# Mutations in a minibinder against a Pseudomonas methyltransferase domain protein

The target was a methyltransferase type 11 domain-containing protein from Pseudomonas.

Target sequence: MWFLGKMGFTYGSSHYRYEGFEGKVLEVGSGPIGFFEKVEGVTVTAQDSLMGLYAENLPFSILGERGSSCYIRDGVADIESAFDFVVCSNVLDHTADWIQFLVDCVGRLRTGGELLLVTDSRGVPAIGHTQIFSHDQLVRVLELLGAKQFKVKAVEREDGVHCDYRHYFRVVF

Starting binder sequence: SDEEIEEIYKEYIREIMKMMKRILKALDALEEAKEEMKDSGGDEDEIREIEEIKKELKEILDKLSYKAKDAMDEYMEFT

Here is the predicted structure of the unmutated complex.
């Protein structure tokens, strides 16, 4: 998580904060309560396909932690707005098609906008981790999509059971 | 050469992404116009027309997204 701090955001306990952001933020795969609820100066759309299930099954003691973020269940491809930042943490390797997902995420960035991507990679599929891609493939796809600047690091996972590397990207488009 | 092929794909995909961003900017502007009309008691016919234009732009956006993805698949398989 120290790497995320170097890239201009903090990632840690259940009260994670992303720093250095202003303007419109799309938080992809936010879970029931997004990371930006205590961050000032941002207008946040928190997207999660399970958002309806959270609303139906979680108590107010949890959902009452929500603040000004706008929570939606729509897919990224269904979003009809542009953003200054798109934040995608631990989502990419769970998608049906990681390349299509990145096209849609980067497509929602205004010119000069930034993608923050945290994802795991592995050599073989695992339960719930259907997408296989390498660091080099990630960089290649992001470059084809128009990446201008990269802040990037891959960190070998100590557990080794579910992935080989965790990739951290902050990319200007 | 491989470098020439990569540049062709890169230019094509980047132009698609630029068009997608322009469409989303237009969708933002149309949504803003719709909300202003609603706030001022706007004409239902004009609001409906905005929604139809947004729908047409969204269809183009989806086609562009698929074209960009298809081009990337082709390039990744080639290389």
């Amino acid at each position: 998580m120290w790497f995320l701090g170097k890239m201009g955001f903090t990632y840690g306990s259940s009260h994670y904060r992303y720093e250095g952001f202003e303007g419109k933020v799309l938080e992809v795969g936010s879970g029931p309560i997004g990371f930006f609820e205590k961050v000032e100066g941002v207008t946040v759309t928190a997207q999660d396909s399970l958002m309806g299930l959270y609303a139906e099954n979680l108590p107010f003691s949890i959902l009452g932690e929500r603040g000004s973020s706008c929570y939606i269940r729509d897919g990224v491809a269904d979003i009809e707005s542009a953003f200054d930042f798109v934040v995608c943490s631990n989502v990419l390797d769970h998608t049906a098609d990681w390349i299509q997902f990145l096209v849609d995420c980067v497509g929602r960035l205004r010119t000069g906008g930034e993608l923050l991507l945290v994802t795991d990679s592995r050599g073989v599929p695992a339960i719930g981790h259907t997408q296989i891609f390498s660091h080099d493939q990630l960089v290649r796809v992001l470059e084809l999509l128009g990446a201008k600047q990269f802040k990037v690091k891959a960190v070998e996972r100590e557990d080794g059971v579910h992935c080989d590397y965790r990739h951290y990207f902050r990319v200007v488009f | 050469s491989d470098e020439e092929i990569e540049e062709i794909y890169k230019e094509y995909i980047r132009e698609i992404m630029k068009m997608m961003k322009r469409i989303l900017k237009a969708l933002d502007a149309l949504e803003e116009a719709k909300e202003e009309m609603k706030d001022s008691g706007g004409d239902e016919d004009e609001i409906r027309e905005i929604e139809e234009i947004k729908k047409e732009l969204k269809e183009i956006l989806d086609k562009l997204s698929y074209k960009a993805k298809d081009a990337m698949d082709e390039y990744m398989e080639f290389t």

All structures and effects on binding were predicted by computation, not measured.

## Aspartate 62 to asparagine

Asp62, in the binder's second helix, only grazed target Ala77. When it was mutated to asparagine, predicted binding went down, and the starting design remained the current lead. Asn62 also grazed Ala77, but binder Lys58 lost its hydrogen bond to that residue's backbone. The acid may have helped to position the lysine, one helical turn away.

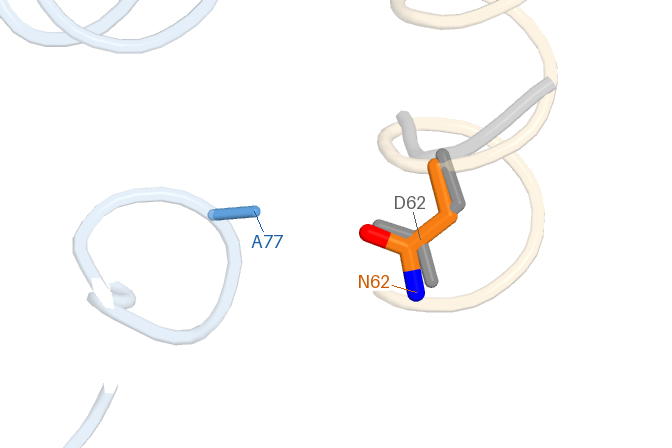
Aspartate 62 to asparagine near target Ala77, with the old side chain in gray, the new one in orange and target residues in blue. The close-ups each come from a single predicted structure, whose polar contacts are dashed; the text follows the consensus of the predictions, so the two can differ.

## Lysine 10 to alanine

Lys10, in the binder's first helix, packed against target Leu144. With alanine swapped in, the design was predicted to bind much like the current lead and was not kept. Ala10 hardly reached Leu144, and binder Met72 lost contact with target Val103. Neither contact appeared essential.

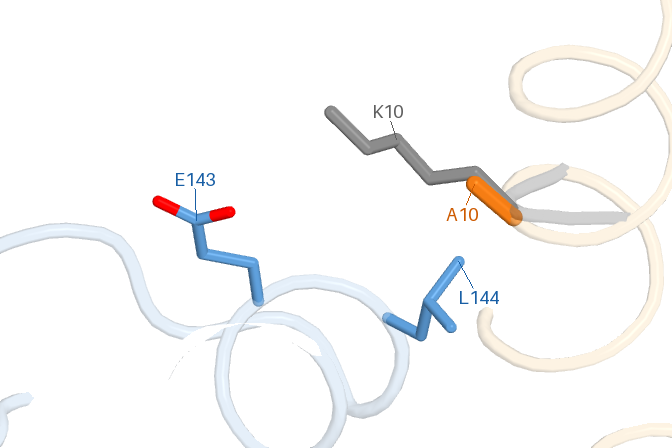
Lysine 10 to alanine, with target Glu143 and Leu144.

## Methionine 72 to isoleucine

Binder Met72, in the second helix, lay against a hydrophobic patch of target Ile99, Val103, Val141, Leu144 and Leu145. Its mutation to isoleucine enhanced predicted binding, and this design became the current lead. Ile72 kept all of these contacts except Val103. A less flexible, branched side chain may have fitted the patch at a smaller cost in lost motion.

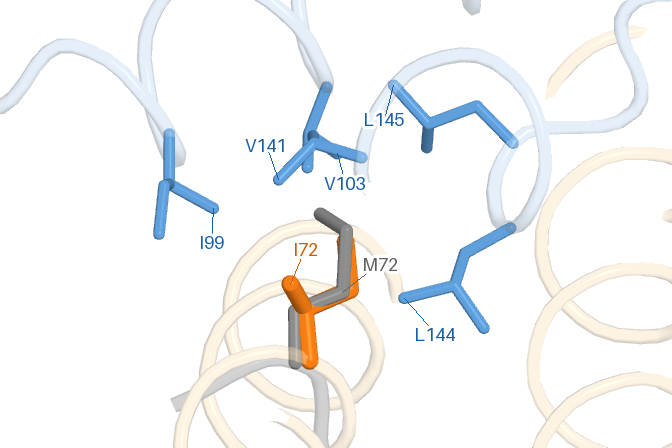
Methionine 72 to isoleucine, with target Ile99, Val103, Val141, Leu144 and Leu145.

## Arginine 14 to methionine

In the current lead, Arg14 of the first helix only brushed target Glu143, Leu144 and Gly146. The design carrying methionine here roughly matched the lead in predicted binding and was set aside. Met14 packed against Gly146, which probably offered too little surface to matter.

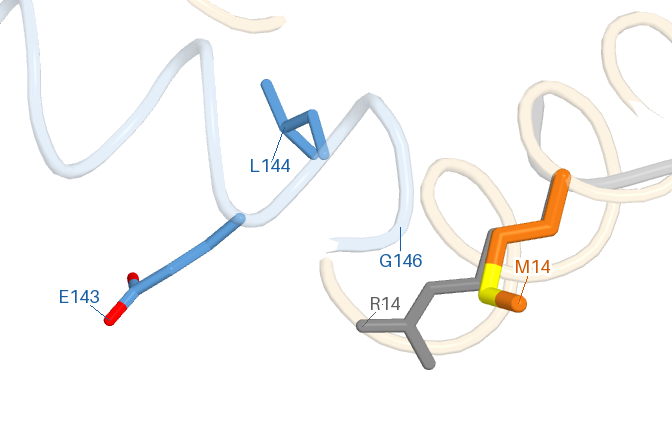
Arginine 14 to methionine, with target Glu143, Leu144 and Gly146.

## Lysine 54 to tyrosine

Lys54, in the binder's second helix, formed a salt bridge with Glu80 in a target loop. With tyrosine in its place, the predicted interaction suffered severely, and the mutation was dropped. Tyr54 hydrogen-bonded to Glu80 and packed against it, but could not pair with its charge. Binder Leu24 also lost its packing on target Ser81, while binder Asp28 lost its salt bridge to target Lys24 and its hydrogen bond to Ser81. The bulky neutral ring seemed to unsettle this whole end of the interface.

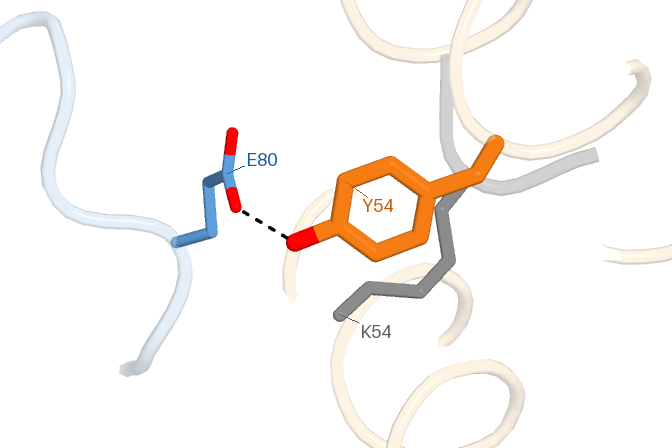
Lysine 54 to tyrosine, with target Glu80.

## Lysine 21 to glutamine

Lys21, in the binder's first helix, donated hydrogen bonds to the backbone of target Val106 and Leu109. On mutation to glutamine, predicted binding stayed put, as did the lead. Gln21 lost the bond to Val106 but kept the one to Leu109 and packed against that residue. A long hydrogen-bond donor apparently sufficed without a charge.

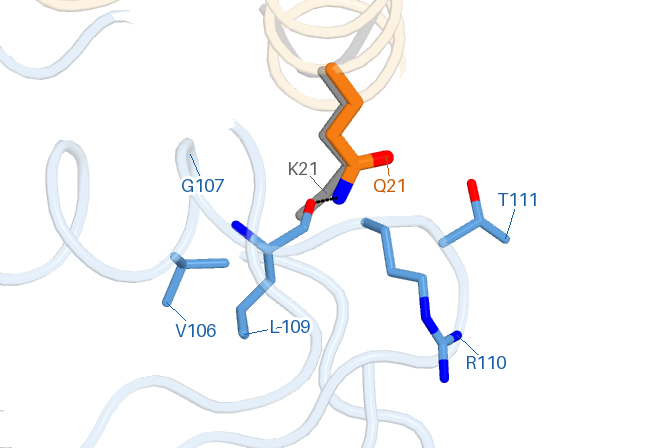
Lysine 21 to glutamine, with target Val106, Gly107, Leu109, Arg110 and Thr111.

## Lysine 69 to methionine

Binder Lys69, in the second helix, formed a salt bridge with target Asp97 and packed against Ile99 and Gln100. Swapping in methionine produced a far weaker predicted binder, which was discarded. The design could not be placed reliably on the target, so its contacts were unknown. Methionine has a similar reach but no charge, which pointed to the salt bridge as the critical loss.

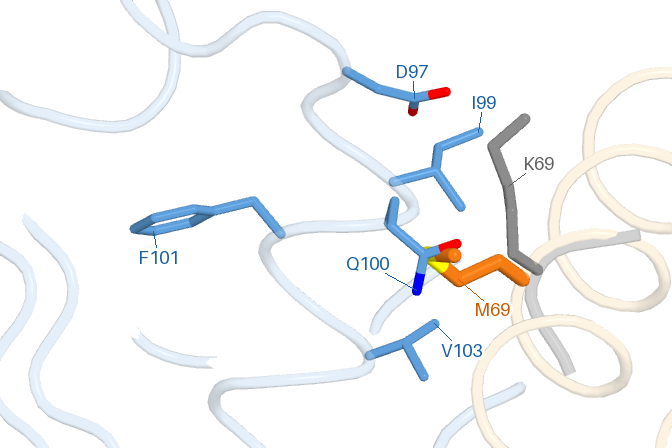
Lysine 69 to methionine, laid onto the earlier design's pose, with target Asp97, Ile99, Gln100, Phe101 and Val103.

## Tyrosine 66 to asparagine

Tyr66, in the binder's second helix, rested against target Gln100. Mutating it to asparagine had no net effect on predicted binding, and the lead was retained. Asn66 made only marginal contact with Gln100, suggesting that the ring's packing on this polar residue contributed little.

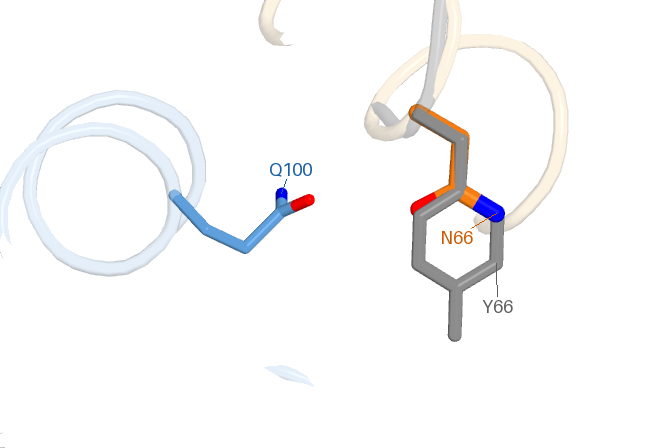
Tyrosine 66 to asparagine, with target Gln100.

## Methionine 20 to leucine

Met20, in the binder's first helix, packed against target Val103. The design carrying leucine underperformed the current lead in predicted binding and was not kept. Leu20 contacted target Gly107 instead, as did binder Lys21. Binder Leu24 lost its packing on target Ser81, and binder Asp28 lost its salt bridge to target Lys24 and its hydrogen bond to Ser81. The shorter, branched side chain may have missed Val103 and shifted the helix.

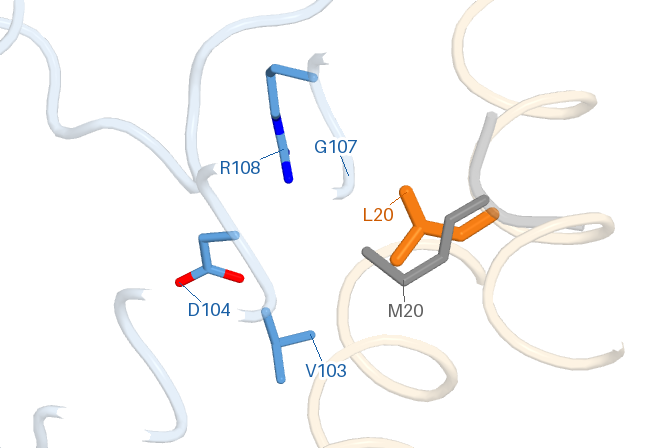
Methionine 20 to leucine, with target Val103, Asp104, Gly107 and Arg108.

## Aspartate 28 to glutamate

Binder Asp28, in the first helix, formed a salt bridge with target Lys24, packed against Ser81, and hydrogen-bonded to Ser81 and the Ala82 backbone. The predicted interaction was essentially unaffected by glutamate, and the lead stood. Glu28 lost only the hydrogen bond to Ser81. With the charge preserved, the site appeared to accept either length of acid.

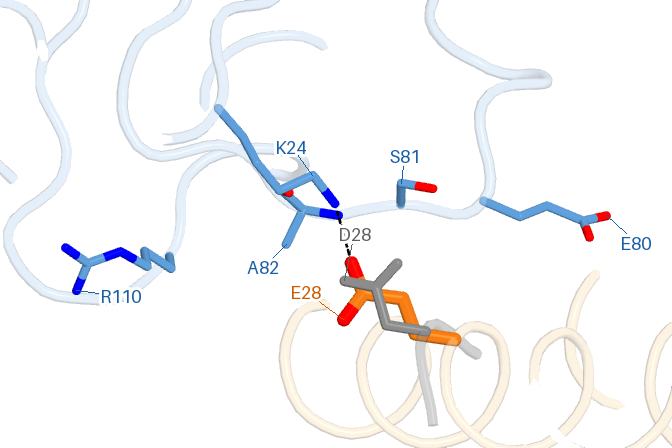
Aspartate 28 to glutamate, with target Lys24, Glu80, Ser81, Ala82 and Arg110.

## Serine 65 to isoleucine

Ser65, in the binder's second helix, hydrogen-bonded to target Gln100 and Asp104. With isoleucine there, predicted binding fell sharply, and the mutation was dropped. Ile65 made only glancing contacts with target Ala77, Gln100, Val103, Asp104 and Arg108. Binder Met17 and Met20 both lost contact with Val103, and binder Lys58 lost its hydrogen bond to the Ala77 backbone. Besides removing the hydroxyl, the larger nonpolar side chain probably wedged the surfaces apart.

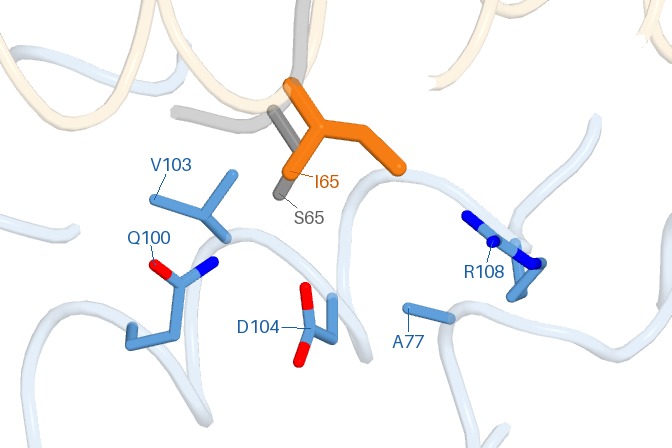
Serine 65 to isoleucine, with target Ala77, Gln100, Val103, Asp104 and Arg108.

## Lysine 10 to threonine

Binder Lys10 still packed against target Leu144 in the current lead. With threonine swapped in, the design ended up a stronger predicted binder and became the lead, now carrying Thr10 and Ile72. Thr10 scarcely touched Leu144, much like the alanine that had made no difference before Ile72 was introduced. The contacts did not explain the gain.

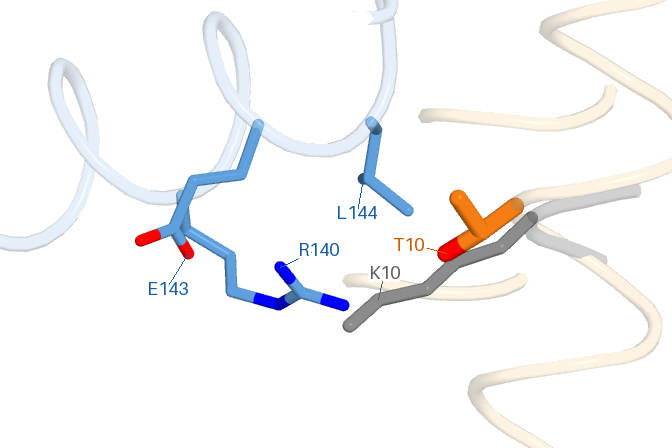
Lysine 10 to threonine, with target Arg140, Glu143 and Leu144.

## Tyrosine 75 to arginine

Tyr75, late in the binder's second helix, hydrogen-bonded to target Arg140 and packed against Arg140 and Leu144. Mutation to arginine greatly impaired predicted binding and was not carried forward. No dependable bound arrangement emerged. Losing the ring's flat packing surface and bringing a positive charge close to Arg140 were both plausible causes.

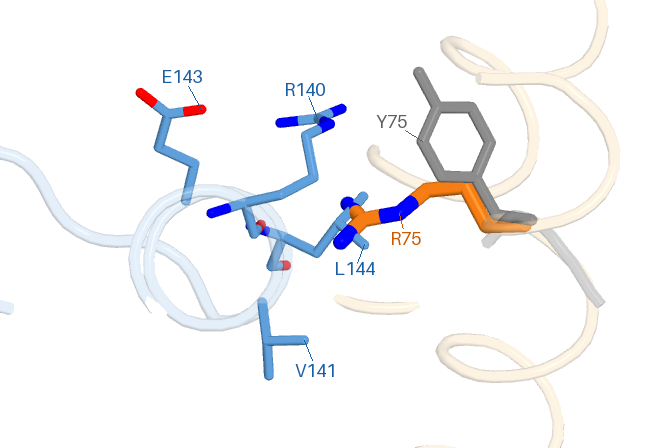
Tyrosine 75 to arginine, laid onto the earlier design's pose, with target Arg140, Val141, Glu143 and Leu144.

## Lysine 21 to glycine

In the current lead, binder Lys21 hydrogen-bonded to the backbone of target Val106 and Leu109 and also packed against Leu109. The design carrying glycine fell short of the lead in predicted binding and was set aside. Gly21 made no lasting contact with the target. Binder Met20 lost target Val103, and binder Asp28 lost its packing on Ser81 and its hydrogen bond to the Ala82 backbone. Since glutamine had been tolerated, the likely cause was the missing donor side chain, perhaps compounded by glycine loosening the helix.

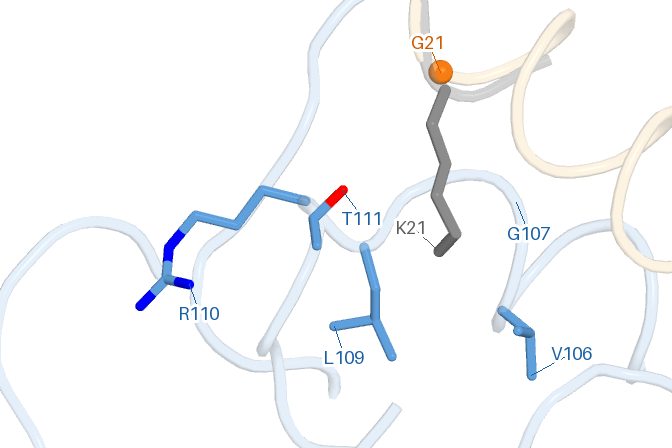
Lysine 21 to glycine, with target Val106, Gly107, Leu109, Arg110 and Thr111.

## Aspartate 73 to glycine

Asp73, in the binder's second helix, lay just within reach of target Ile99. With glycine, the predicted interaction was largely unaffected, and the lead did not change. Gly73 remained marginally close to Ile99. Binder Ser65 gained a backbone hydrogen bond to target Gln100, while binder Tyr66 lost its packing there. The acid seemed dispensable at this peripheral position.

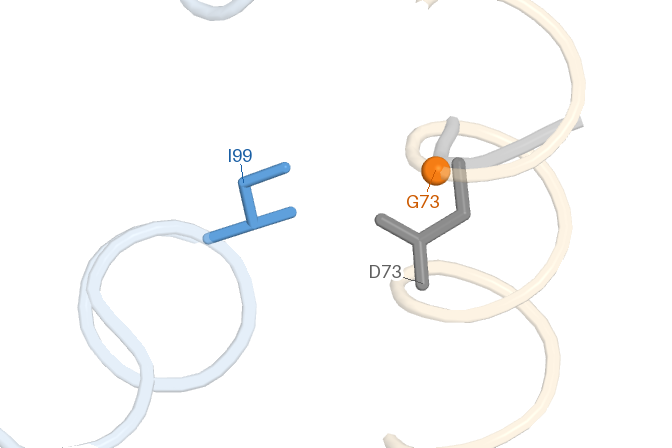
Aspartate 73 to glycine, with target Ile99.

## Isoleucine 13 to tyrosine

Ile13, in the binder's first helix, packed against target Leu144 and Leu145. On mutation to tyrosine, predicted binding dropped steeply, and the design was discarded. Its position on the target was too uncertain to assign contacts. The large ring and its hydroxyl probably could not fit where a compact aliphatic side chain had met the two leucines.

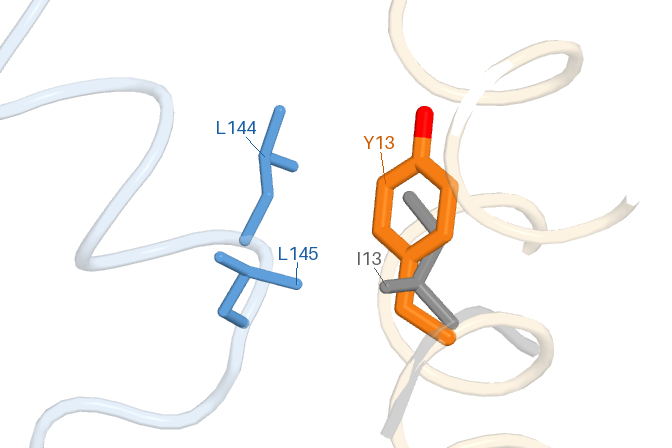
Isoleucine 13 to tyrosine, with target Leu144 and Leu145.

## Lysine 69 to leucine

Binder Lys69 still paired with target Asp97 and lay against Ile99 and Gln100. Swapping in leucine left a much weaker predicted binder, and the lead was retained. As with methionine, no credible bound structure was obtained. The same result from two differently shaped nonpolar residues supported the inference that this position needed its positive charge.

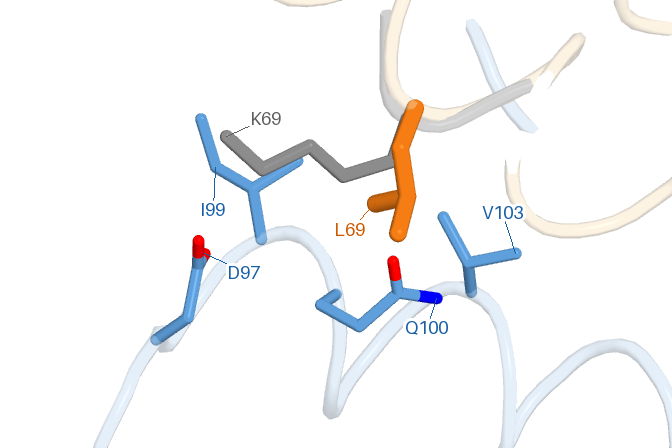
Lysine 69 to leucine, laid onto the earlier design's pose, with target Asp97, Ile99, Gln100 and Val103.

## Glutamate 15 to leucine

Glu15, in the binder's first helix, had no persistent contact with the target. Mutating it to leucine had no net effect on predicted binding, and the mutation was not kept. Leu15 was likewise clear of the target, consistent with a position outside the interface.

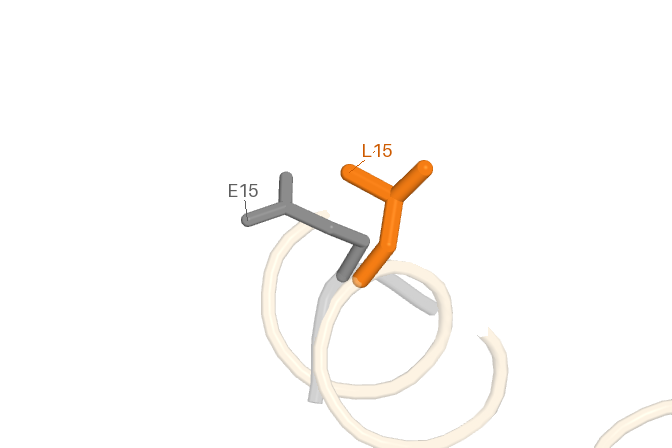
Glutamate 15 to leucine, with no target residue close enough to be drawn.

## The final design and what the target favored

The best design carried two mutations, methionine 72 to isoleucine and lysine 10 to threonine. It was predicted to bind far better than the starting design, and its interface was modelled with confidence.

Final binder sequence: SDEEIEEIYTEYIREIMKMMKRILKALDALEEAKEEMKDSGGDEDEIREIEEIKKELKEILDKLSYKAKDAIDEYMEFT

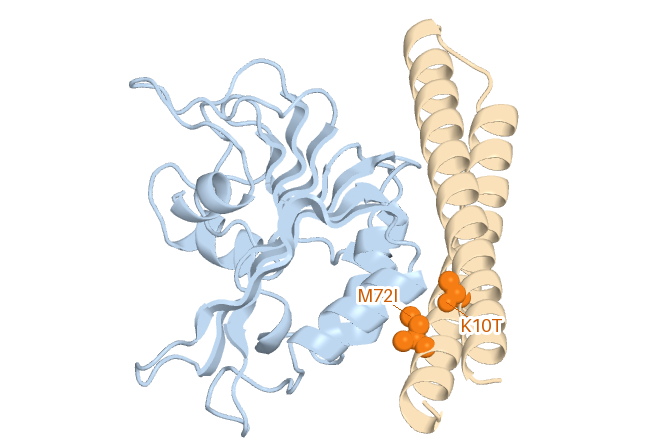
The final complex, with the target in pale blue, the binder in pale orange and the side chains that differ from the start as orange spheres.

The predictions favored closely fitted nonpolar side chains over the target patch of Ile99, Val103, Val141, Leu144 and Leu145. On the binder, isoleucine was preferred to methionine at 72 and to tyrosine at 13, while methionine was preferred to leucine at 20. Binder Met17, Ala68 and Met76 also covered this patch but were not varied. At its edge, tyrosine at 75 suited target Arg140 and Leu144, and threonine was favored at 10 for reasons that remained unclear.

Around the patch, the predictions favored matched polar groups. These were binder Lys69 facing target Asp97, binder Lys54 facing target Glu80, and the small hydroxyl of binder Ser65 meeting target Gln100 and Asp104. Binder position 21 did well with a long donor, lysine or glutamine, for the target backbone at Leu109. Position 28 accepted either acid opposite target Lys24, and aspartate was preferred to asparagine at 62. Binder positions 14, 15, 66 and 73 each tolerated the one mutation tried.

The mutations to avoid, by these predictions, were above all those that removed the charge at binder position 54 or 69, added bulk at 13 or 65, or set an arginine at 75 against target Arg140. Glycine at 21 was also disfavored, though less severely.